Researcher: The target is exodeoxyribonuclease III from Pseudocrenilabrinae, possibly a single domain: HGVKPVCFNNLSIMSWNVKGLNNSIKKNKILSFIKSKKCDIAFVQETHLLPQDSQKLCMGWVGYVGAASGTSKSRGVATLIGKHLQFKCIQKSKDDAGRMMLMLCEIQGKTVILANVYDECPYRPFSRSSMGSTKSFPERLYNTVRLF

The starting antibody Fv, numbered sequentially along each chain: VH: DVQLQESGPSLVKPSQTLSLTCSVTGDSISSNIWSWIRKFPGNRLEYMGYVFSEGIAFYNPSLKSRISITRDTSKNQYYLDLNSVTTEDTATYYCANYVLAYWGQGTLVTVSA VL: DIVLTQSPATLSVTPGNSVSLSCRASQSVDKILHWYQQKSHESPRLLIKAATSRESGIPSRFSGSGSGTDFTLSINSVETEDFGMYFCQQSETNPTTFGGGTKLEIK

Modeller: All structures and outcomes here are computed predictions about the interface, not measurements.

Researcher: Does VH F52W make this binder stickier to the target?

Modeller: Yes, it is predicted to be stickier, and it carries forward. Phe52 in CDR-H2 lies against target Met100, Leu102, Ala115 and Leu141; tryptophan keeps only Leu102 and Ala115. The pose shifts, costing VH Phe58 its packing but adding hydrogen bonds from VL Ser91 to the target Ile90 backbone and from VL Asn94 to target Ser93. The larger ring may help by reseating the antibody.

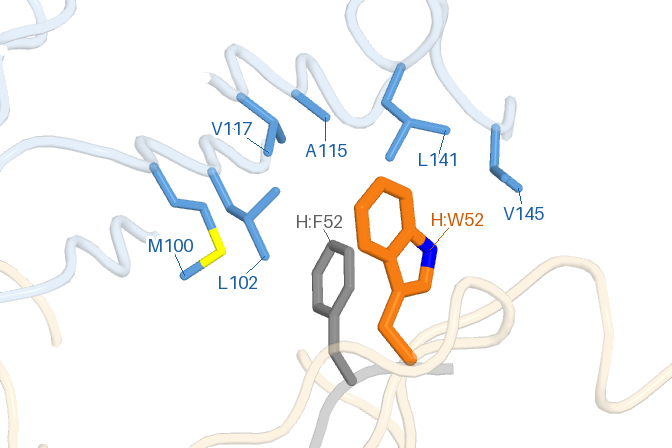
VH F52W near target Met100, Leu102, Ala115 and Leu141, with the old side chain gray, the new orange and target residues blue. Throughout, dashed lines are the polar contacts of just the one model drawn; the text follows the consensus of the predictions, so the two can differ.

Researcher: Rank VH V99Y against the best design so far: which binds more strongly?

Modeller: Neither; they look equivalent in the predictions, so valine stays. Both side chains rest on target Leu104 from CDR-H3. The pose moves, but the ring finds no new partner.

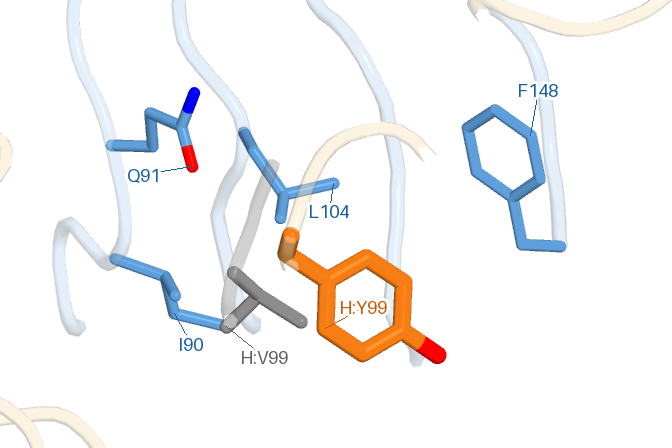
VH V99Y near target Ile90, Gln91 and Leu104.

Researcher: Before I order VH I56L and V99K with VL S53A and S91M, do they hurt binding?

Modeller: No, the set is predicted to be neutral, and it isn't kept. In a shifted pose, VH Leu56 sits closer to target Met100, and VH Lys99 still meets Leu104. Without their hydroxyls, VL positions 53 and 91 lose hydrogen bonds to target Lys88 and the Ile90 backbone. Added packing may offset the polar losses.

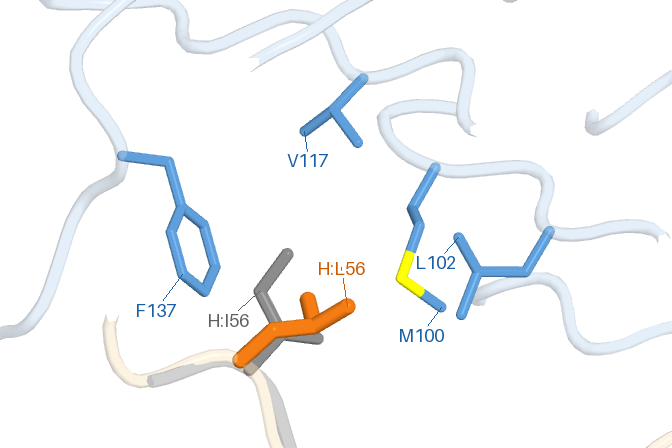
VH I56L near target Met100, Leu102 and Phe137.

Researcher: Do VH I33V with VL I32L, H34D and K49H make it stickier?

Modeller: No, it is predicted to be far less sticky, and is dropped. The complex has no reliable placement, so only the old contacts are known. VH Ile33 covers target Leu102 and Ile113, VL Ile32 meets Cys89 and Lys92, VL His34 hydrogen-bonds to the Ile90 backbone, and VL Lys49 pairs with Glu106. Disturbing these together may remove too much support, but no single mutation can be blamed.

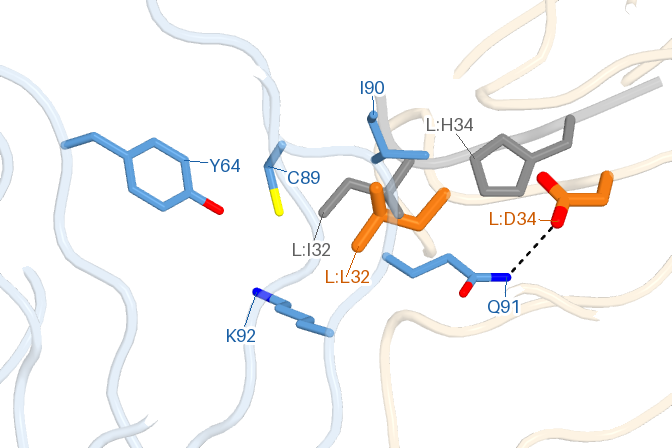
VL I32L and H34D near target Cys89, Ile90, Gln91 and Lys92.

Researcher: Which ranks higher, the best design so far or VH L100N with VL D30E, E92Y and N94S?

Modeller: The variant appears stronger in the predictions, and all its mutations carry forward. In CDR-L1, VL Asp30 only grazes target Tyr64; the longer glutamate packs and hydrogen-bonds there and forms a salt bridge with Lys92. VL Tyr92 gives up glutamate's bridge to that lysine but still lies against it. VL Ser94 loses the hydrogen bonds to target Ser93 and the Lys94 backbone, while VH position 100 has no steady contact either way. The pose shifts too, so Glu30's reach is a plausible but unisolated cause.

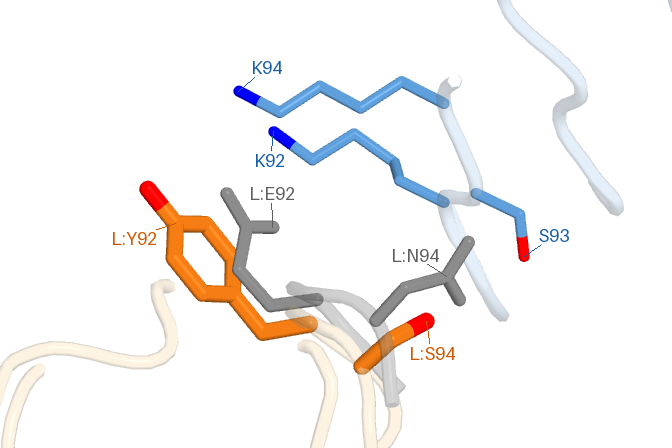
VL N94S and E92Y near target Lys92, Ser93 and Lys94.

Researcher: Would ordering VH I56P cost me any binding?

Modeller: No, it is predicted to be essentially neutral, and isoleucine stays. This CDR-H2 position trades packing on target Met100 for Tyr123, apparently an even exchange.

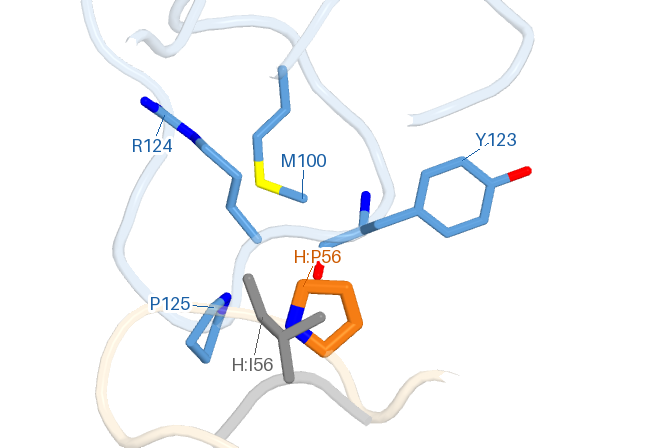
VH I56P near target Met100 and Tyr123.

Researcher: Is it stickier with VH S53P and A57V plus VL T93D?

Modeller: Yes, stickier by prediction, and this becomes the best design so far. VH Ser53 only brushes target Arg146, whereas proline packs against Arg146 and Ile113 and may stiffen CDR-H2. Nearby, VH Trp52 gains a hydrogen bond to target Ser93, VH Ile56 reaches Leu102, and VH Phe58 moves from Met100 to Lys94. VH Val57 makes no steady contact, and VL Asp93 just approaches target Lys94. A better-seated loop is a likely reason, though the credit belongs to the set.

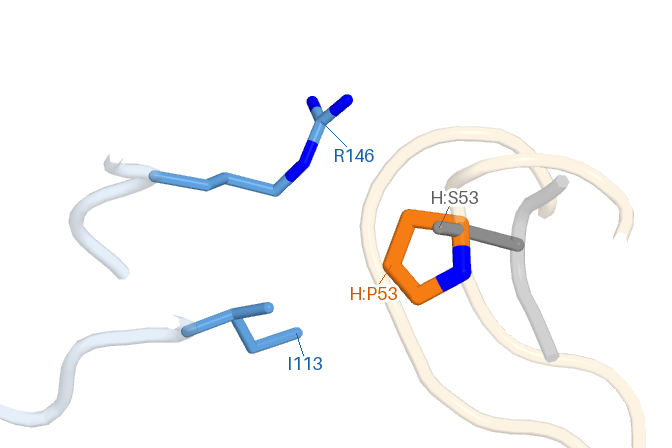
VH S53P near target Ile113 and Arg146.

Researcher: How do VH V99P, N100K and A101G rank against the best design so far?

Modeller: The predictions are level, so the set isn't adopted. In CDR-H3, Pro99 packs on target Ile90 and Leu104, where valine only skims Leu104. Positions 100 and 101 still have no steady contact. VH Glu54 gains a salt bridge to target Arg146, but VH Phe58 leaves Lys94, perhaps cancelling the gains.

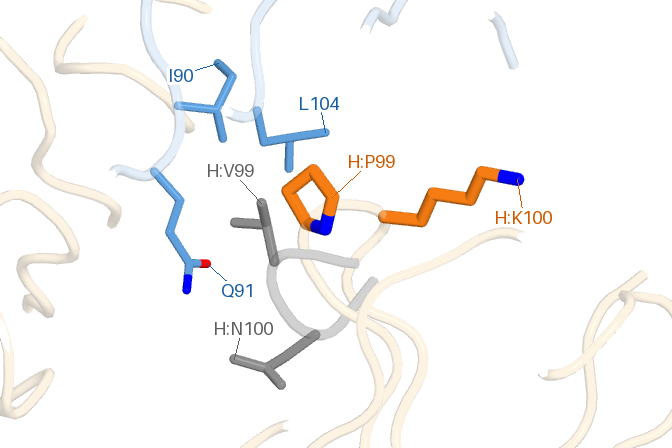
VH V99P and N100K near target Ile90, Gln91 and Leu104.

Researcher: Before I order VH E54D with VL I32L and S53Q, do they hurt?

Modeller: Yes, predicted binding suffers, so they are dropped. VH Asp54 exchanges target Ala115 and a Thr144 hydrogen bond for Leu141 and an Arg146 salt bridge. VL Leu32 adds target Gln91 to its packing, and VL Gln53 bonds to Glu106 as well as Lys88. Meanwhile VL His34 stops packing on target Ile90, and VH Phe58 moves from Lys94 to Met100. Those losses may matter, but the contacts don't clearly explain the decline.

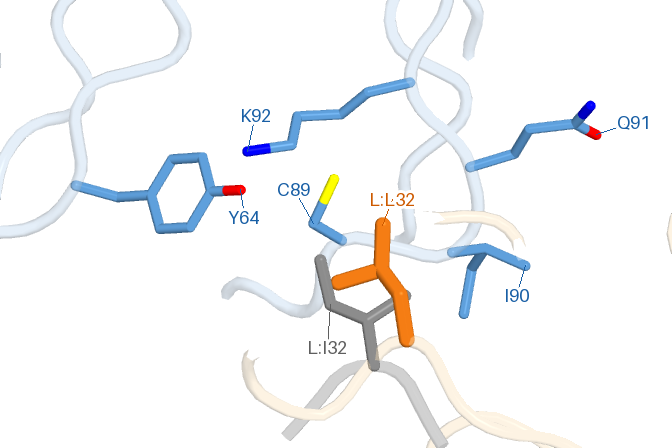
VL I32L near target Cys89, Ile90, Gln91 and Lys92.

Researcher: Do VH N32Q and I33V with VL Y92F make it stickier?

Modeller: No, it is predicted to be about equally sticky, and nothing is kept. In CDR-H1, Gln32 preserves contact with target Phe148, while the shorter Val33 loses Leu104 and loosens on Ile113. VL Phe92 lies on target Lys92 as tyrosine does, suggesting the hydroxyl is dispensable. Since Val33 is tolerated here, it seems unlikely to explain the earlier large drop alone.

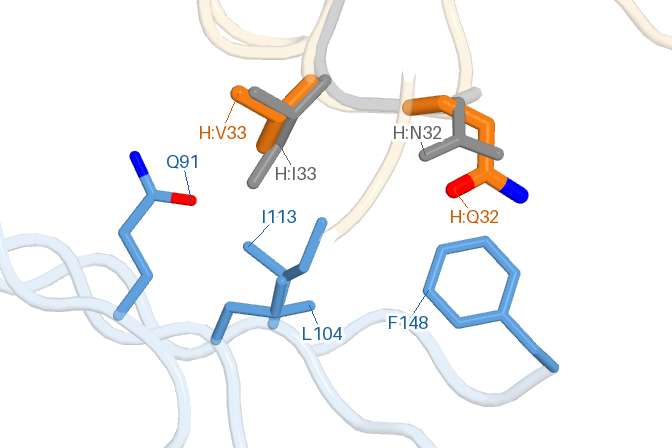
VH I33V and N32Q near target Leu104, Ile113 and Phe148.

Researcher: Rank VL P95S against the best design so far.

Modeller: They look equivalent as modelled, so proline stays. Neither residue at this CDR-L3 position makes steady contact with the target.

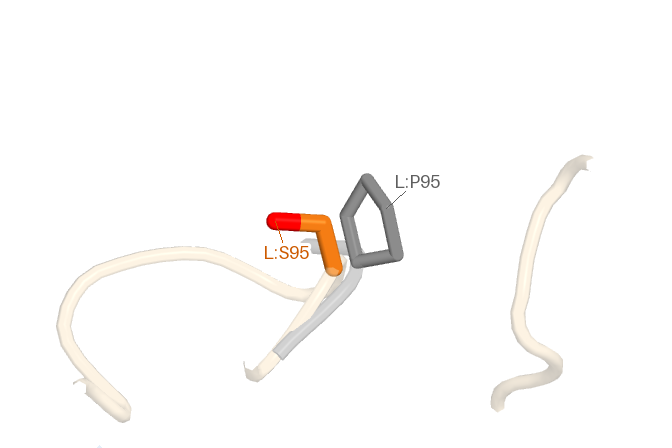
VL P95S, with no target residue close enough to draw.

Researcher: If I order VH S31N, N32G, E54G and Y98S, does binding suffer?

Modeller: No, the predicted effect is neutral, and the set isn't kept. Gly32 loosens on target Phe148, Gly54 gives up Ala115 and Thr144, and Ser98 only grazes Leu104, where tyrosine packs. Position 31 stays marginal near target Arg146. So much trimming without a penalty suggests these contacts carry little of the interface.

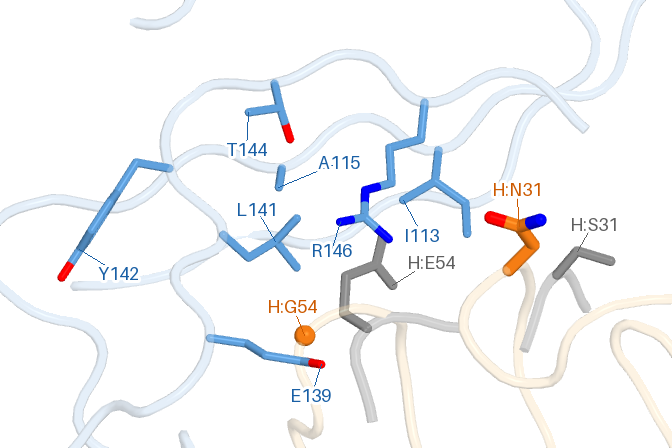
VH E54G and S31N near target Ala115, Thr144 and Arg146.

Researcher: Does VH E54G alone make it stickier?

Modeller: No, about equally sticky by prediction, so glutamate stays. Packing on target Ala115 and the Thr144 hydrogen bond disappear. However, the VH Ser30 backbone bonds to target Arg146 and VH Ile56 reaches Leu141, so neighbours may compensate.

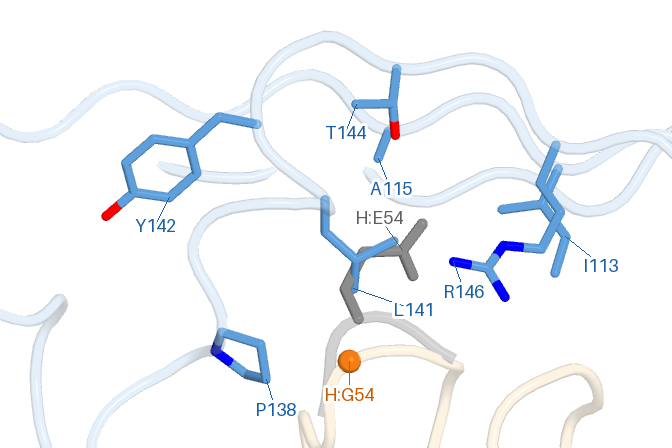
VH E54G near target Ala115, Leu141, Thr144 and Arg146.

Researcher: Which binds more strongly, the best design so far or VH G55R and Y98F with VL S53N and D93P?

Modeller: The best design so far is predicted to bind more strongly, and it stays. The pose shifts, with VH Phe98 moving from target Leu104 to Gln91. VL Asn53 keeps target Lys88 and adds a hydrogen bond to Glu106, while VH Arg55 and VL Pro93 have no steady contacts. Replacing glycine or introducing proline could strain the loops, but the contacts don't settle the cause.

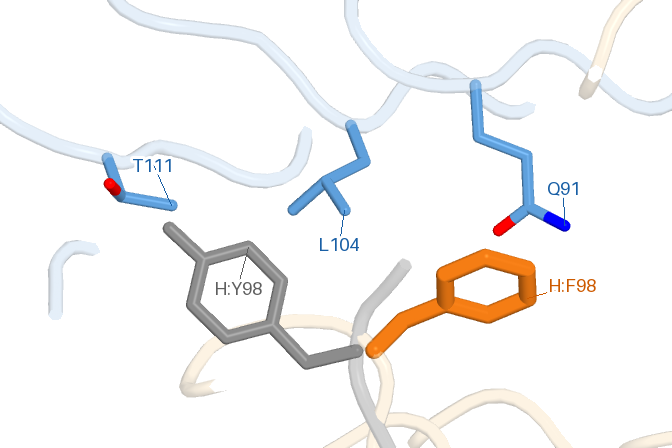
VH Y98F near target Gln91 and Leu104.

Researcher: Before I order VH V57P, F58I and Y98V with VL Y92I, do they hurt?

Modeller: No, they are predicted to be neutral, and aren't adopted. VH Ile58 keeps target Ser93 but loses the ring's reach to Lys94 and Leu102. VH Val98 loosens on Leu104, and VH position 57 still has no steady contact. VL Ile92 covers target Lys92, so an aromatic ring seems optional there.

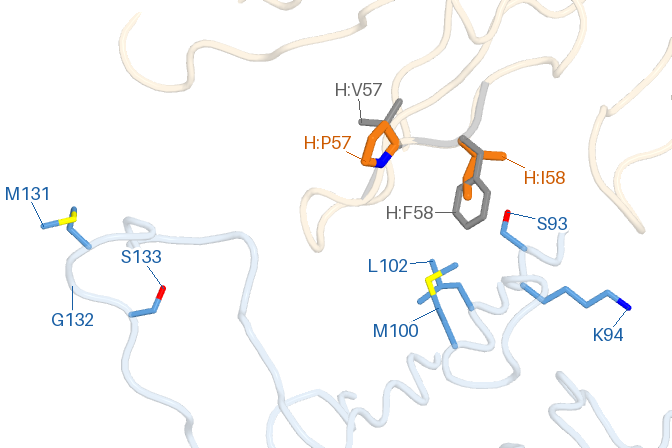
VH F58I and V57P near target Ser93, Lys94 and Leu102.

Researcher: Does VH V57I make it stickier?

Modeller: No, predicted stickiness is about the same, so valine stays. Neither side chain holds a target contact, and new packing between VH Glu54 and target Tyr142 brings no evident benefit.

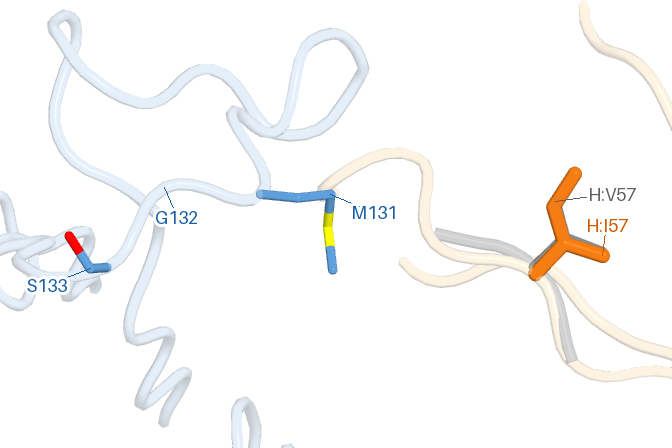
VH V57I near target Met131, Gly132 and Ser133.

Researcher: Which design is best overall?

Modeller: The one carrying VH F52W, S53P, A57V and L100N with VL D30E, E92Y, T93D and N94S. It is predicted to bind far better than the start, with a confidently modelled interface: VH: DVQLQESGPSLVKPSQTLSLTCSVTGDSISSNIWSWIRKFPGNRLEYMGYVWPEGIVFYNPSLKSRISITRDTSKNQYYLDLNSVTTEDTATYYCANYVNAYWGQGTLVTVSA VL: DIVLTQSPATLSVTPGNSVSLSCRASQSVEKILHWYQQKSHESPRLLIKAATSRESGIPSRFSGSGSGTDFTLSINSVETEDFGMYFCQQSYDSPTTFGGGTKLEIK

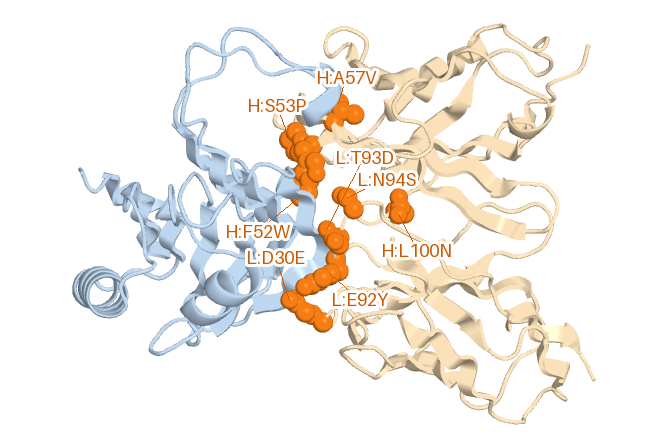
The final complex, with the target pale blue, the binder pale orange and side chains changed from the start as orange spheres.

Researcher: What does this target want from a binder?

Modeller: The predictions favor nonpolar cover for its strand residues Leu102, Leu104 and Ile113. Tryptophan at VH 52, the only mutation that helps in isolation, ends up spanning them and hydrogen-bonding to target Ser93. Proline at VH 53 adds compact packing beside it.

Along target Lys88 to Lys92, they favor backbone hydrogen bonds from VL His34 and Ser91, with VL Ile32 packed alongside. Target Lys92 suits a long acidic side chain at VL 30, which also reaches Tyr64, and a nonpolar surface at VL 92. VL Lys49 complements target Glu106.

VH 54, 56, 57, 98 and 99 and VL 95 appear tolerant. The predictions argue against changing VL 32, 34 and 49 together, and against chasing extra polar contacts: new salt bridges to target Arg146 bring no net gain, and both variants with an amide at VL 53 fare worse, although each carries other mutations.